# Designing an antibody Fv against a stress responsive A/B barrel protein

The target was a Bacteroidota protein containing a stress responsive A/B barrel domain. Its binding site was a mainly helical surface, with acidic side chains at one end and hydrophobic ones at the other.

Target sequence: MIKHIVFFRLLPGLREAGAADLLEEVSYQLGLLPALVPGILNFEICRNIAVDPKAADIVLVSEFTDTDALKAYQIHPAHLAFVEWNRNKCPKMAVADYEF

Starting Fv: VH: QVQLVQSGAEVKKPGSSVKVSCKASGYTSTNVAFSWVRQAPGQGLEWIGGIRLSNGRTNYNAKFQGRVTITVDKSTTTAYMELSSLRSEDTAVYFCARGKGGNEPHYLAVWGQGTTVTVSS VL: DIQMTQSPSSLSASVGDRVTITCKASQSILPILAWYQQKPGKAPKFLIYAASTLQSGVPDRFSGSGSGTDFTLTISSLQPEDFATYFCQQYYSRQWTFGQGTKLEIK

A model of the two together, with the target as the first chain:
């Protein structure tokens, strides 16, 4: 089993008025992926509540059977479309993958 | 098991406001969104808007922007929808609904019983 | 907004019939579509998400298919409790829209 954890953060110029609505839109579009991509075992999207200069805005916690399933997700056209759409909004800040 | 129980029927005059409540029971996750959907007599379903329980953020159908306010009380797990400047075409059954909690908040898995709002002089 | 158009608006059928209801989106919504059943005086009942995935407890005589703009709901052998109005809903956009409904009546 693979745990795939991704931290997303708004680009600096977007952290002003309207940031909260943009984060809702990003979370919404990310949340469509389980319906489009087979092999996702768990897919939890959370808003970070930490108050810290280094805090992410959105946290994804996901699970896959193995590294092959994770790779299939990462190259899936729906995932790639989300990454491209999100690139100038709330790109990934950090990622952690571990076996469990 | 989640249940949504709505407030009772309302009769209102044109130009007034109505506030409908929707109390959730049997579910306490904060990663859930409530939505409001209405149905005029003999008509289809119309989405009004929704609110995320955890942070109180709203998303409104543009048609209702400026006339609708959706709020939530986390301590009682109750959502509210207030519609102002009522007109006769606002006569409808108003439903609250929510998605399945957790990972897929994008469709309406659980529905309240509906609240009839009648707007007449 | 994404417009959802159902056809037919109504149909009559007999118990045991195979019934197909269609839903067309004004633009691609991928398979991000749900189906609901509503009986008179009742709240809608959730049936299908992601165009084809049945909600738990929904009888297997219900099926959904489609992607892009064209979607179908099929009831393989109509039962007395299936006479209702059926709605599709897109949730690809956060501006959710429903089809106008298809009323299924007993013949």
């Amino acid at each position: 089993m693979i745990k795939h954890i991704v931290f997303f953060r708004l680009l600096p110029g977007l952290r002003e008025a309207g940031a909260a609505d943009l984060l809702e839109e990003v979370s919404y579009q990310l949340g469509l992926l389980p319906a489009l991509v087979p092999g996702i075992l768990n897919f939890e999207i959370c808003r970070n509540i930490a108050v810290d200069p280094k805090a992410a805005d959105i946290v994804l916690v996901s699970e896959f059977t193995d590294t092959d399933a994770l790779k299939a997700y990462q190259i899936h056209p729906a995932h790639l479309a989300f990454v491209e759409w999100n690139r100038n909004k709330c790109p990934k800040m950090a990622v952690a993958d571990y076996e469990f | 098991q989640v249940q949504l129980v709505q407030s009772g029927a309302e009769v209102k005059k044109p130009g007034s406001s109505v506030k409908v409540s929707c109390k959730a029971s049997g579910y306490t996750s904060t990663n859930v969104a409530f939505s409001w959907v209405r149905q005029a007599p003999g008509q289809g379903l119309e989405w009004i808007g929704g609110i995320r329980l955890s942070n109180g953020r709203t998303n409104y159908n543009a048609k209702f922007q400026g006339r609708v306010t959706i709020t939530v009380d986390k301590s009682t797990t109750t959502a509210y929808m207030e519609l102002s400047s009522l007109r006769s075409e606002d006569t409808a059954v108003y439903f609250c609904a929510r998605g399945k909690g957790g990972n897929e908040p994008h469709y309406l898995a659980v529905w309240g019983q509906g609240t009839t709002v009648t707007v007449s002089s | 907004d994404i417009q959802m158009t159902q056809s037919p608006s109504s149909l009559s059928a007999s118990v045991g019939d195979r019934v197909t209801i269609t839903c067309k989106a004004s633009q691609s919504i991928l398979p991000i579509l749900a189906w609901y059943q509503q009986k008179p005086g009742k709240a809608p009942k959730f049936l299908i998400y992601a165009a084809s995935t049945l909600q738990s407890g929904v009888p297997d005589r219900f099926s959904g298919s489609g992607s892009g703009t064209d979607f179908t709901l099929t009831i393989s052998s109509l039962q007395p409790e299936d006479f209702a109005t059926y709605f599709c809903q897109q949730y690809y956009s956060r501006q959710w829209t429903f089809g106008q409904g298809t009323k299924l009546e007993i013949k």

Binder residues carry H: or L: for the heavy or light chain, and target residues have no prefix. Numbering is sequential along each chain. All structures and effects on binding were predicted by computer, and none was measured in a laboratory.

In the starting model, H:R52 formed a salt bridge with E24, and L:R94 paired with D21 and E25. CDR-H3 and CDR-L3 met around Y28, while CDR-L1 rested against target L36. Each variant was made from, and compared with, the best design so far, called the reference.

## 1. L:W96F

For the L:W96F variant, predicted binding was essentially unchanged, and the reference stayed. In CDR-L3, tryptophan had hydrogen-bonded to Y28, whereas phenylalanine, lacking the ring NH, only grazed it. H:H106 also lost its hydrogen bond to the Y28 backbone, so neither bond appeared essential.

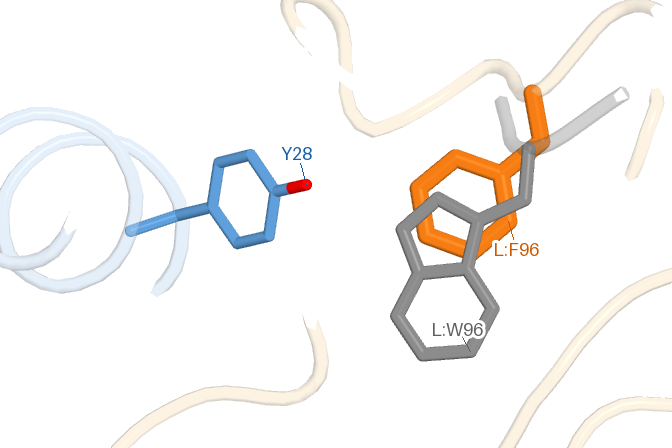
L:W96F beside Y28, with the old side chain gray, the new one orange and the target blue. Dashes in these pictures mark polar contacts in a single prediction; only those that persist from model to model count as bonds in the text.

## 2. H:R57K, L:I32L and L:W96P

For H:R57K with L:I32L and L:W96P, the computed call was worse. In CDR-H2, lysine kept contact with E24 but lost A20, while the CDR-L1 leucine reached target L32 as well as L36. Proline left Y28, and H:H106 lost its hydrogen bond there. A new bond from the L:S93 backbone to Y28 apparently did not compensate.

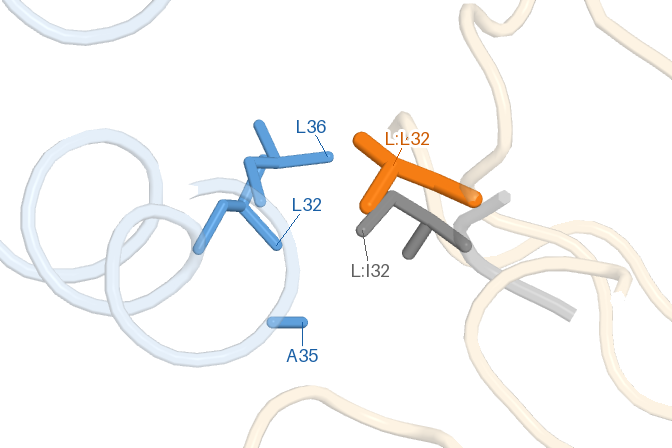
L:I32L beside target L32, A35 and L36.

## 3. L:S93T and L:R94K

In simulations of the complex, the L:S93T and L:R94K variant was predicted to bind less favorably than the reference. In CDR-L3, serine had only brushed Y28, but arginine had lain across E24, E25 and Y28 while forming its salt bridges. Lysine keeps the charge without the broad guanidinium group, which may have mattered, although the variant could not be placed reliably.

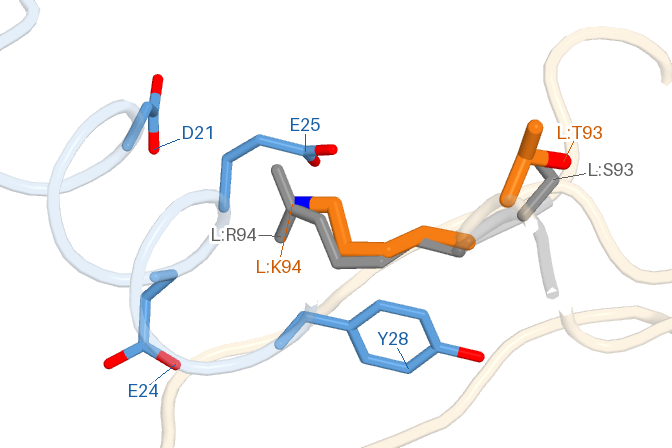
L:R94K and L:S93T near D21, E24, E25 and Y28.

## 4. L:Y91F and L:S93K

After L:Y91F and L:S93K, the binder was predicted to hold the target far more loosely than the reference did. L:Y91 had leaned on target L32 and hydrogen-bonded to Y28 through its backbone. Phenylalanine could in principle do both, and with no trustworthy new pose, the contacts did not explain the loss.

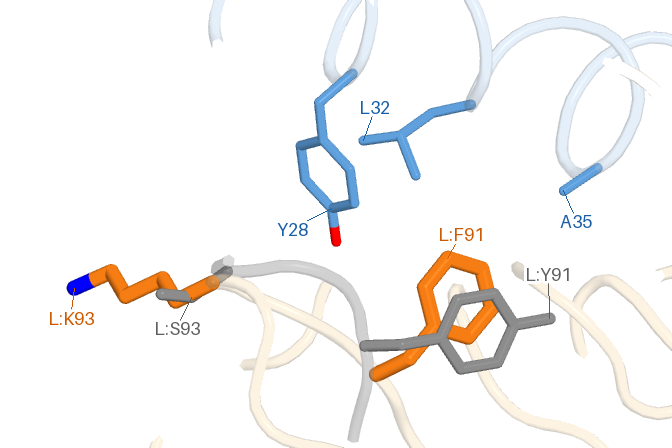
L:Y91F and L:S93K near target Y28, L32 and A35.

## 5. H:K100R

When H:K100R was applied, binding was expected to stay about the same. Neither side chain at this CDR-H3 position made lasting contact with the target, consistent with a neutral exchange. The starting design remained the reference.

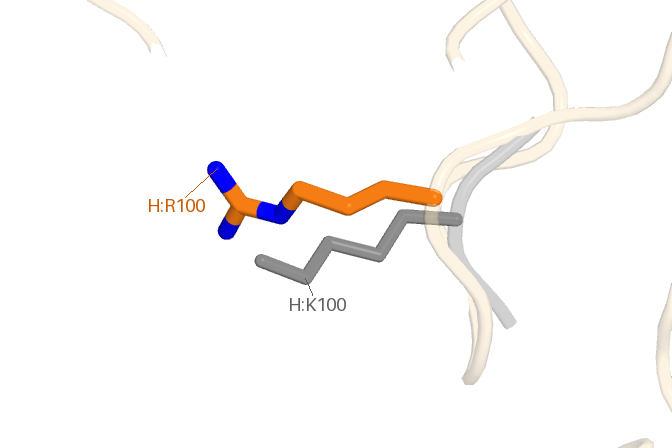
H:K100R, with the old binder laid onto the new pose and no target residue close enough to draw.

## 6. H:A109D, L:S93R and L:R94Y

With H:A109D, L:S93R and L:R94Y, the modelled grip was far worse, and the pose was uncertain. H:A109 in CDR-H3 had made no stable contact. Tyrosine could not reproduce the salt bridges of L:R94 to D21 and E25, a plausible cause that could not be separated from the other mutations.

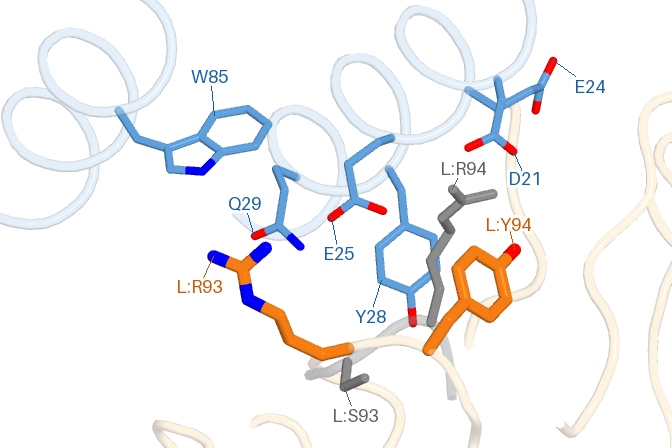
L:R94Y and L:S93R laid onto the earlier pose, near D21, E25, Y28, Q29 and W85.

## 7. L:Y91N, L:S93R and L:W96F

For the L:Y91N, L:S93R and L:W96F variant, predicted binding improved, and all three mutations entered the reference. L:R93 hydrogen-bonded to Q29 and lay against Q29 and W85, which serine had not reached. L:N91 gave up target L32 but kept the backbone bond to Y28, and L:F96 packed against that tyrosine. H:N103 gained contact with P34, while H:N55 and H:H106 lost hydrogen bonds.

Arginine's reach and flat, charged tip suit an amide beside an aromatic ring, making it a likely contributor. It had not rescued variant 6, however, so its value seemed to depend on context.

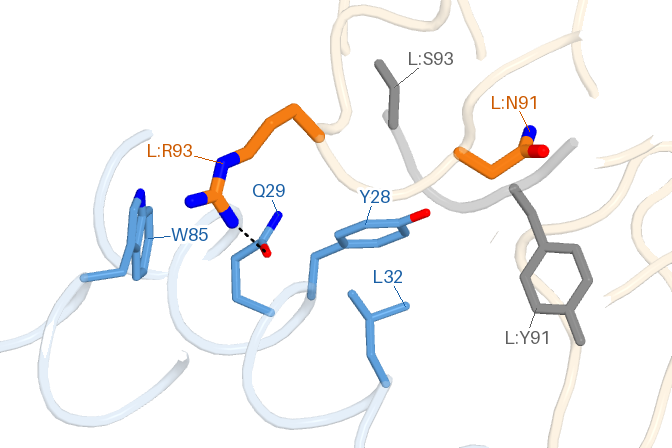
L:S93R and L:Y91N among target Y28, Q29, L32 and W85.

## 8. H:R57N and L:R93T

For H:R57N with L:R93T, the prediction was worse than for the new reference. There, H:R57 had formed a salt bridge with E24, despite the like charge of R47 nearby. Asparagine kept only the packing, and threonine fell short of Q29 and W85. These losses apparently outweighed new hydrogen bonds from H:N55 to E24 and from H:N103 to the F43 backbone.

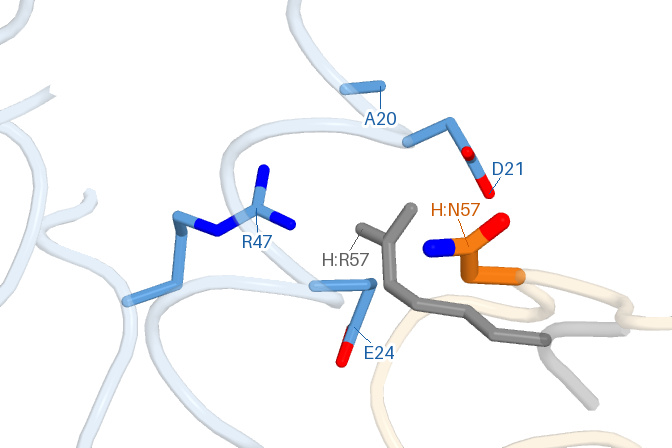
H:R57N near A20, D21, E24 and R47.

## 9. L:R93Q and L:F96L

In the simulated complex, the L:R93Q and L:F96L variant was computed to bind far less favorably. Glutamine merely skimmed Y28 instead of engaging Q29 and W85, and leucine lost the ring's packing against Y28. The binder shifted, parting H:H106 from Y28 and breaking the L:Y92 backbone bond to Q29. The two original side chains may together have held the loop in place.

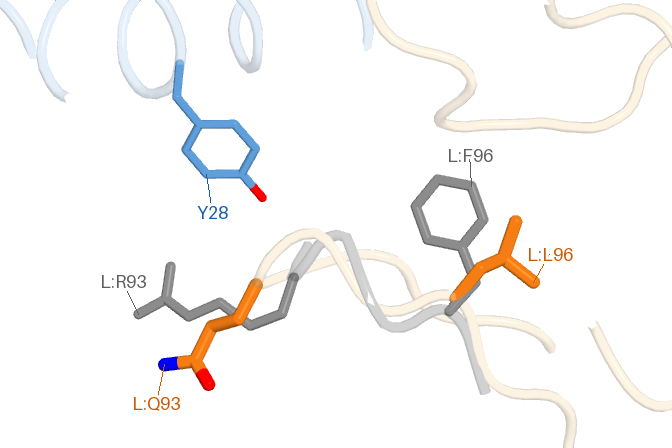
L:R93Q and L:F96L beside Y28, with the old binder laid onto the new pose.

## 10. H:R57H and L:N91G

After H:R57H and L:N91G, the computed hold was much looser, with no dependable pose. Histidine, being mostly uncharged, would poorly replace the salt bridge to E24. Glycine might have loosened the backbone that had bonded to Y28, but neither explanation could be checked.

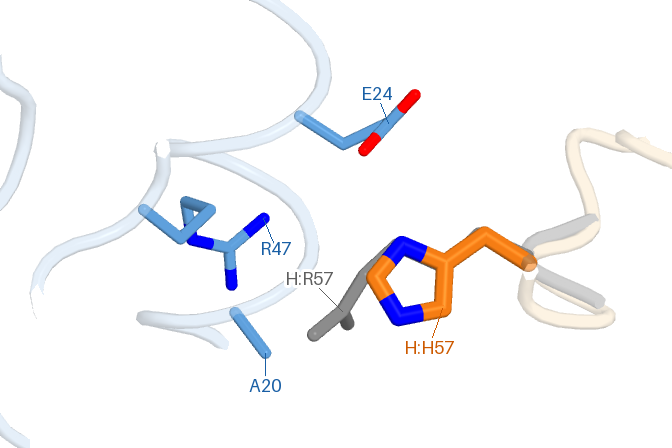
H:R57H laid onto the earlier pose, near A20, E24 and R47.

## 11. H:R57G and L:Y92N

When H:R57G and L:Y92N were applied, binding was expected to weaken. Glycine lost E24, while asparagine gave up the tyrosine's packing against target L32 and its backbone bond to Q29. The binder moved, and CDR-H3 gained hydrogen bonds to the backbone of G31 and A35. That seemed a poor trade, since H:R52 also lost its salt bridge and L:N91 its bond to Y28.

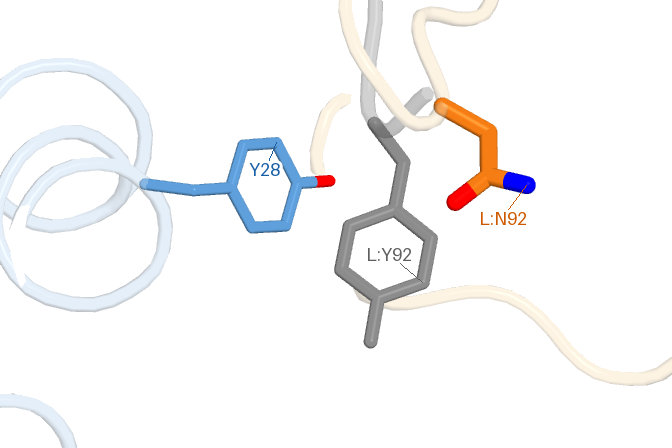
L:Y92N beside Y28, with the old binder laid onto the new pose.

## 12. H:R52K and L:I32V

With H:R52K and L:I32V, the binder was predicted to grip better, and it became the reference. Lysine preserved the CDR-H2 salt bridge to E24. The smaller valine kept target L36 but let go of target L32. No contact was gained, so the interface offered no clear explanation.

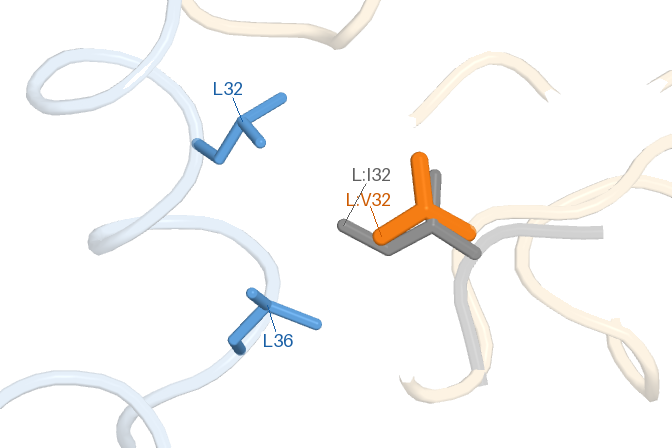
L:I32V beside target L32 and L36.

## 13. L:R94K and L:F96I

For the L:R94K and L:F96I variant, predicted binding deteriorated sharply, and no reliable pose emerged. Both original residues had pressed against Y28, and arginine had also paired with E25. As in variant 3, retaining a positive charge was not enough, perhaps because flat side chains fitted better around Y28.

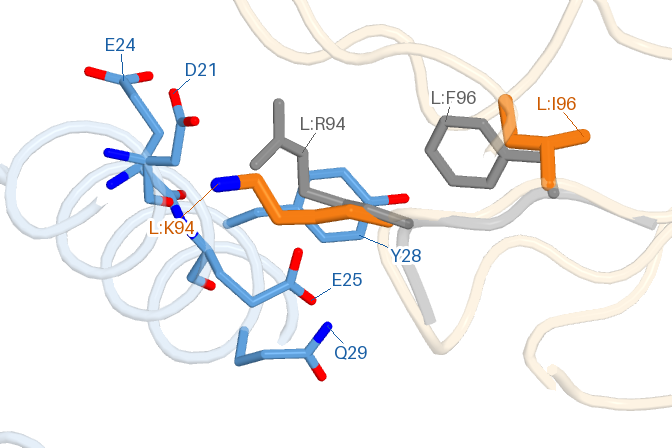
L:R94K and L:F96I laid onto the earlier pose, near D21, E24, E25, Y28 and Q29.

## 14. H:R57D and L:R93L

For H:R57D with L:R93L, the computed verdict was far worse. Aspartate put a negative charge beside E24, turning a salt bridge into a probable repulsion. Leucine lost the hydrogen bond to Q29 and the contact with W85. Extra CDR-L1 packing against target A81 and L32 did not appear to offset this.

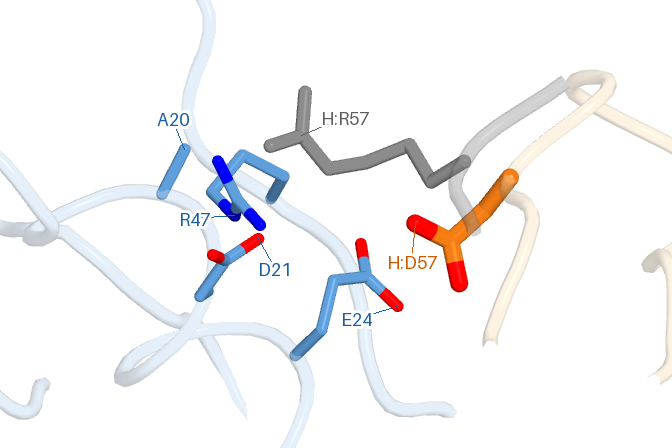
H:R57D near A20, D21, E24 and R47.

## 15. H:K52Y, H:P105W and L:Y92L

In simulations, the H:K52Y, H:P105W and L:Y92L variant was predicted to bind much less favorably than the reference. The salt bridge from H:K52 to E24 vanished. H:P105 in CDR-H3 and L:Y92 had both covered target L32, but in the shifted pose tryptophan sat against Y28, which leucine scarcely reached. Losing charge pairing and hydrophobic cover together may explain the drop.

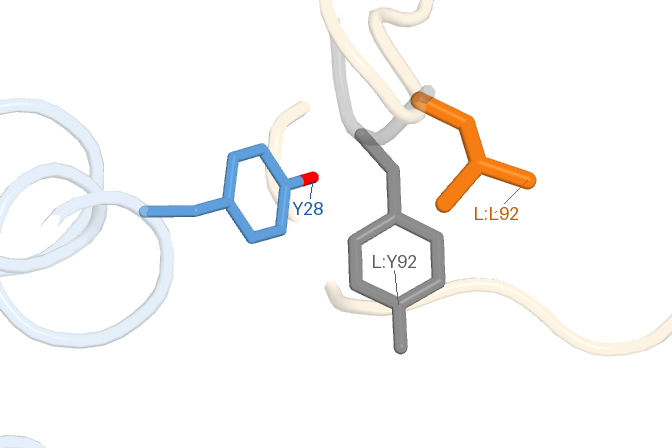
L:Y92L beside Y28, with the old binder laid onto the new pose.

## 16. L:R94D and L:F96N

After L:R94D and L:F96N, the modelled hold was far looser, and the binder's placement was unresolved. In the reference pose, aspartate would face the acidic E24 and E25, and asparagine would remove the aromatic partner of Y28. Either could have contributed.

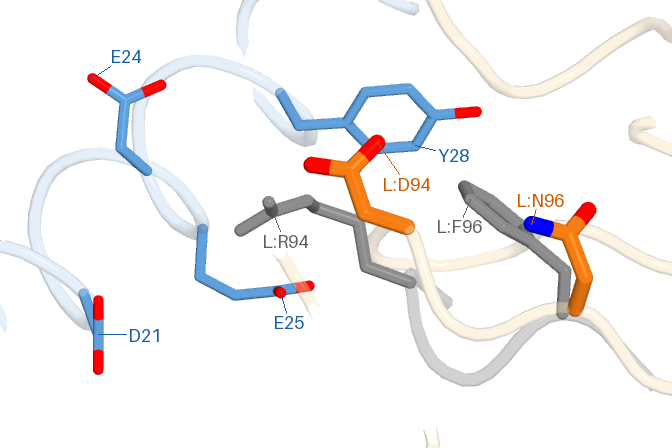
L:R94D and L:F96N laid onto the earlier pose, near D21, E24, E25 and Y28.

## 17. L:L30F

When L:L30F was applied, binding was predicted to strengthen greatly, and the mutation was kept. In CDR-L1, leucine had packed only against A78, whereas phenylalanine also reached target L36, P77 and A81. As the sole mutation, it accounted for the gain, probably because its larger ring covered more of this nonpolar helical patch.

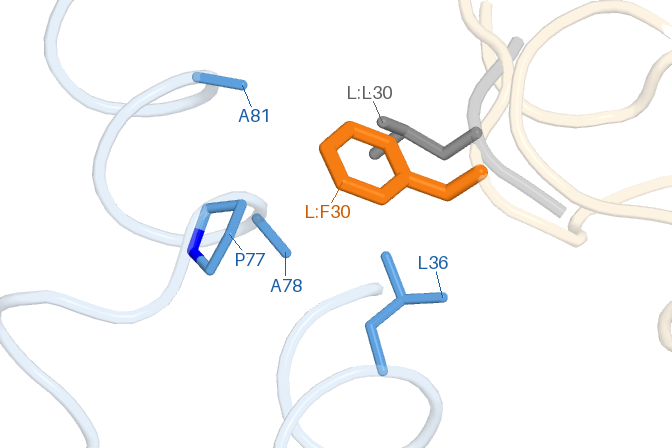
L:L30F against target L36, P77, A78 and A81.

## The final design and what the target wanted

Variant 17 was the best overall, with a confidently modelled interface and far better predicted binding than the start. It carried H:R52K, L:L30F, L:I32V, L:Y91N, L:S93R and L:W96F.

Final Fv: VH: QVQLVQSGAEVKKPGSSVKVSCKASGYTSTNVAFSWVRQAPGQGLEWIGGIKLSNGRTNYNAKFQGRVTITVDKSTTTAYMELSSLRSEDTAVYFCARGKGGNEPHYLAVWGQGTTVTVSS VL: DIQMTQSPSSLSASVGDRVTITCKASQSIFPVLAWYQQKPGKAPKFLIYAASTLQSGVPDRFSGSGSGTDFTLTISSLQPEDFATYFCQQNYRRQFTFGQGTKLEIK

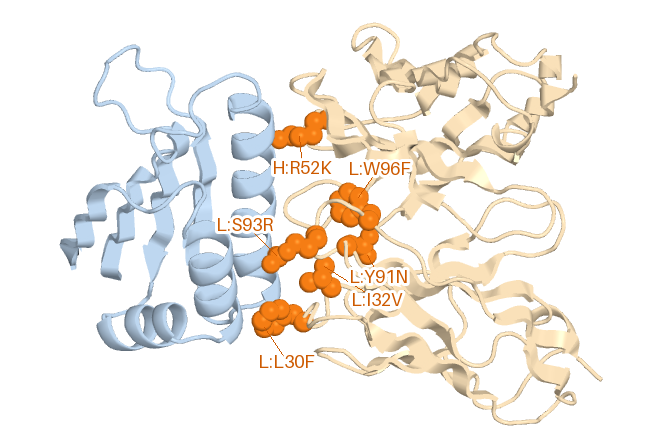
The final complex, with the target pale blue, the binder pale orange and the side chains that differ from the start as orange spheres.

At the hydrophobic end, the predictions favored a large nonpolar ring at L:F30, the only gain traced to a single mutation. Beside it, the compact L:P31 and L:V32 covered target L36, while L:Y92 and H:P105 covered target L32.

In the middle, they favored surrounding Y28 with the aromatic L:F96 and H:H106, the backbone of L:N91 and the long L:R94, with L:R93 extending to Q29 and W85. At the acidic end, they favored positive or polar partners for E24: a salt bridge from H:K52, a hydrogen bond from H:N55, and packing from H:R57 and L:R94.

The predictions argued against acidic residues facing E24 and E25, against replacing H:R57, L:R93 or L:R94, and against nonaromatic substitutes for L:Y92 or L:F96. Each warning came from variants with several mutations, so the cost of any one remained uncertain.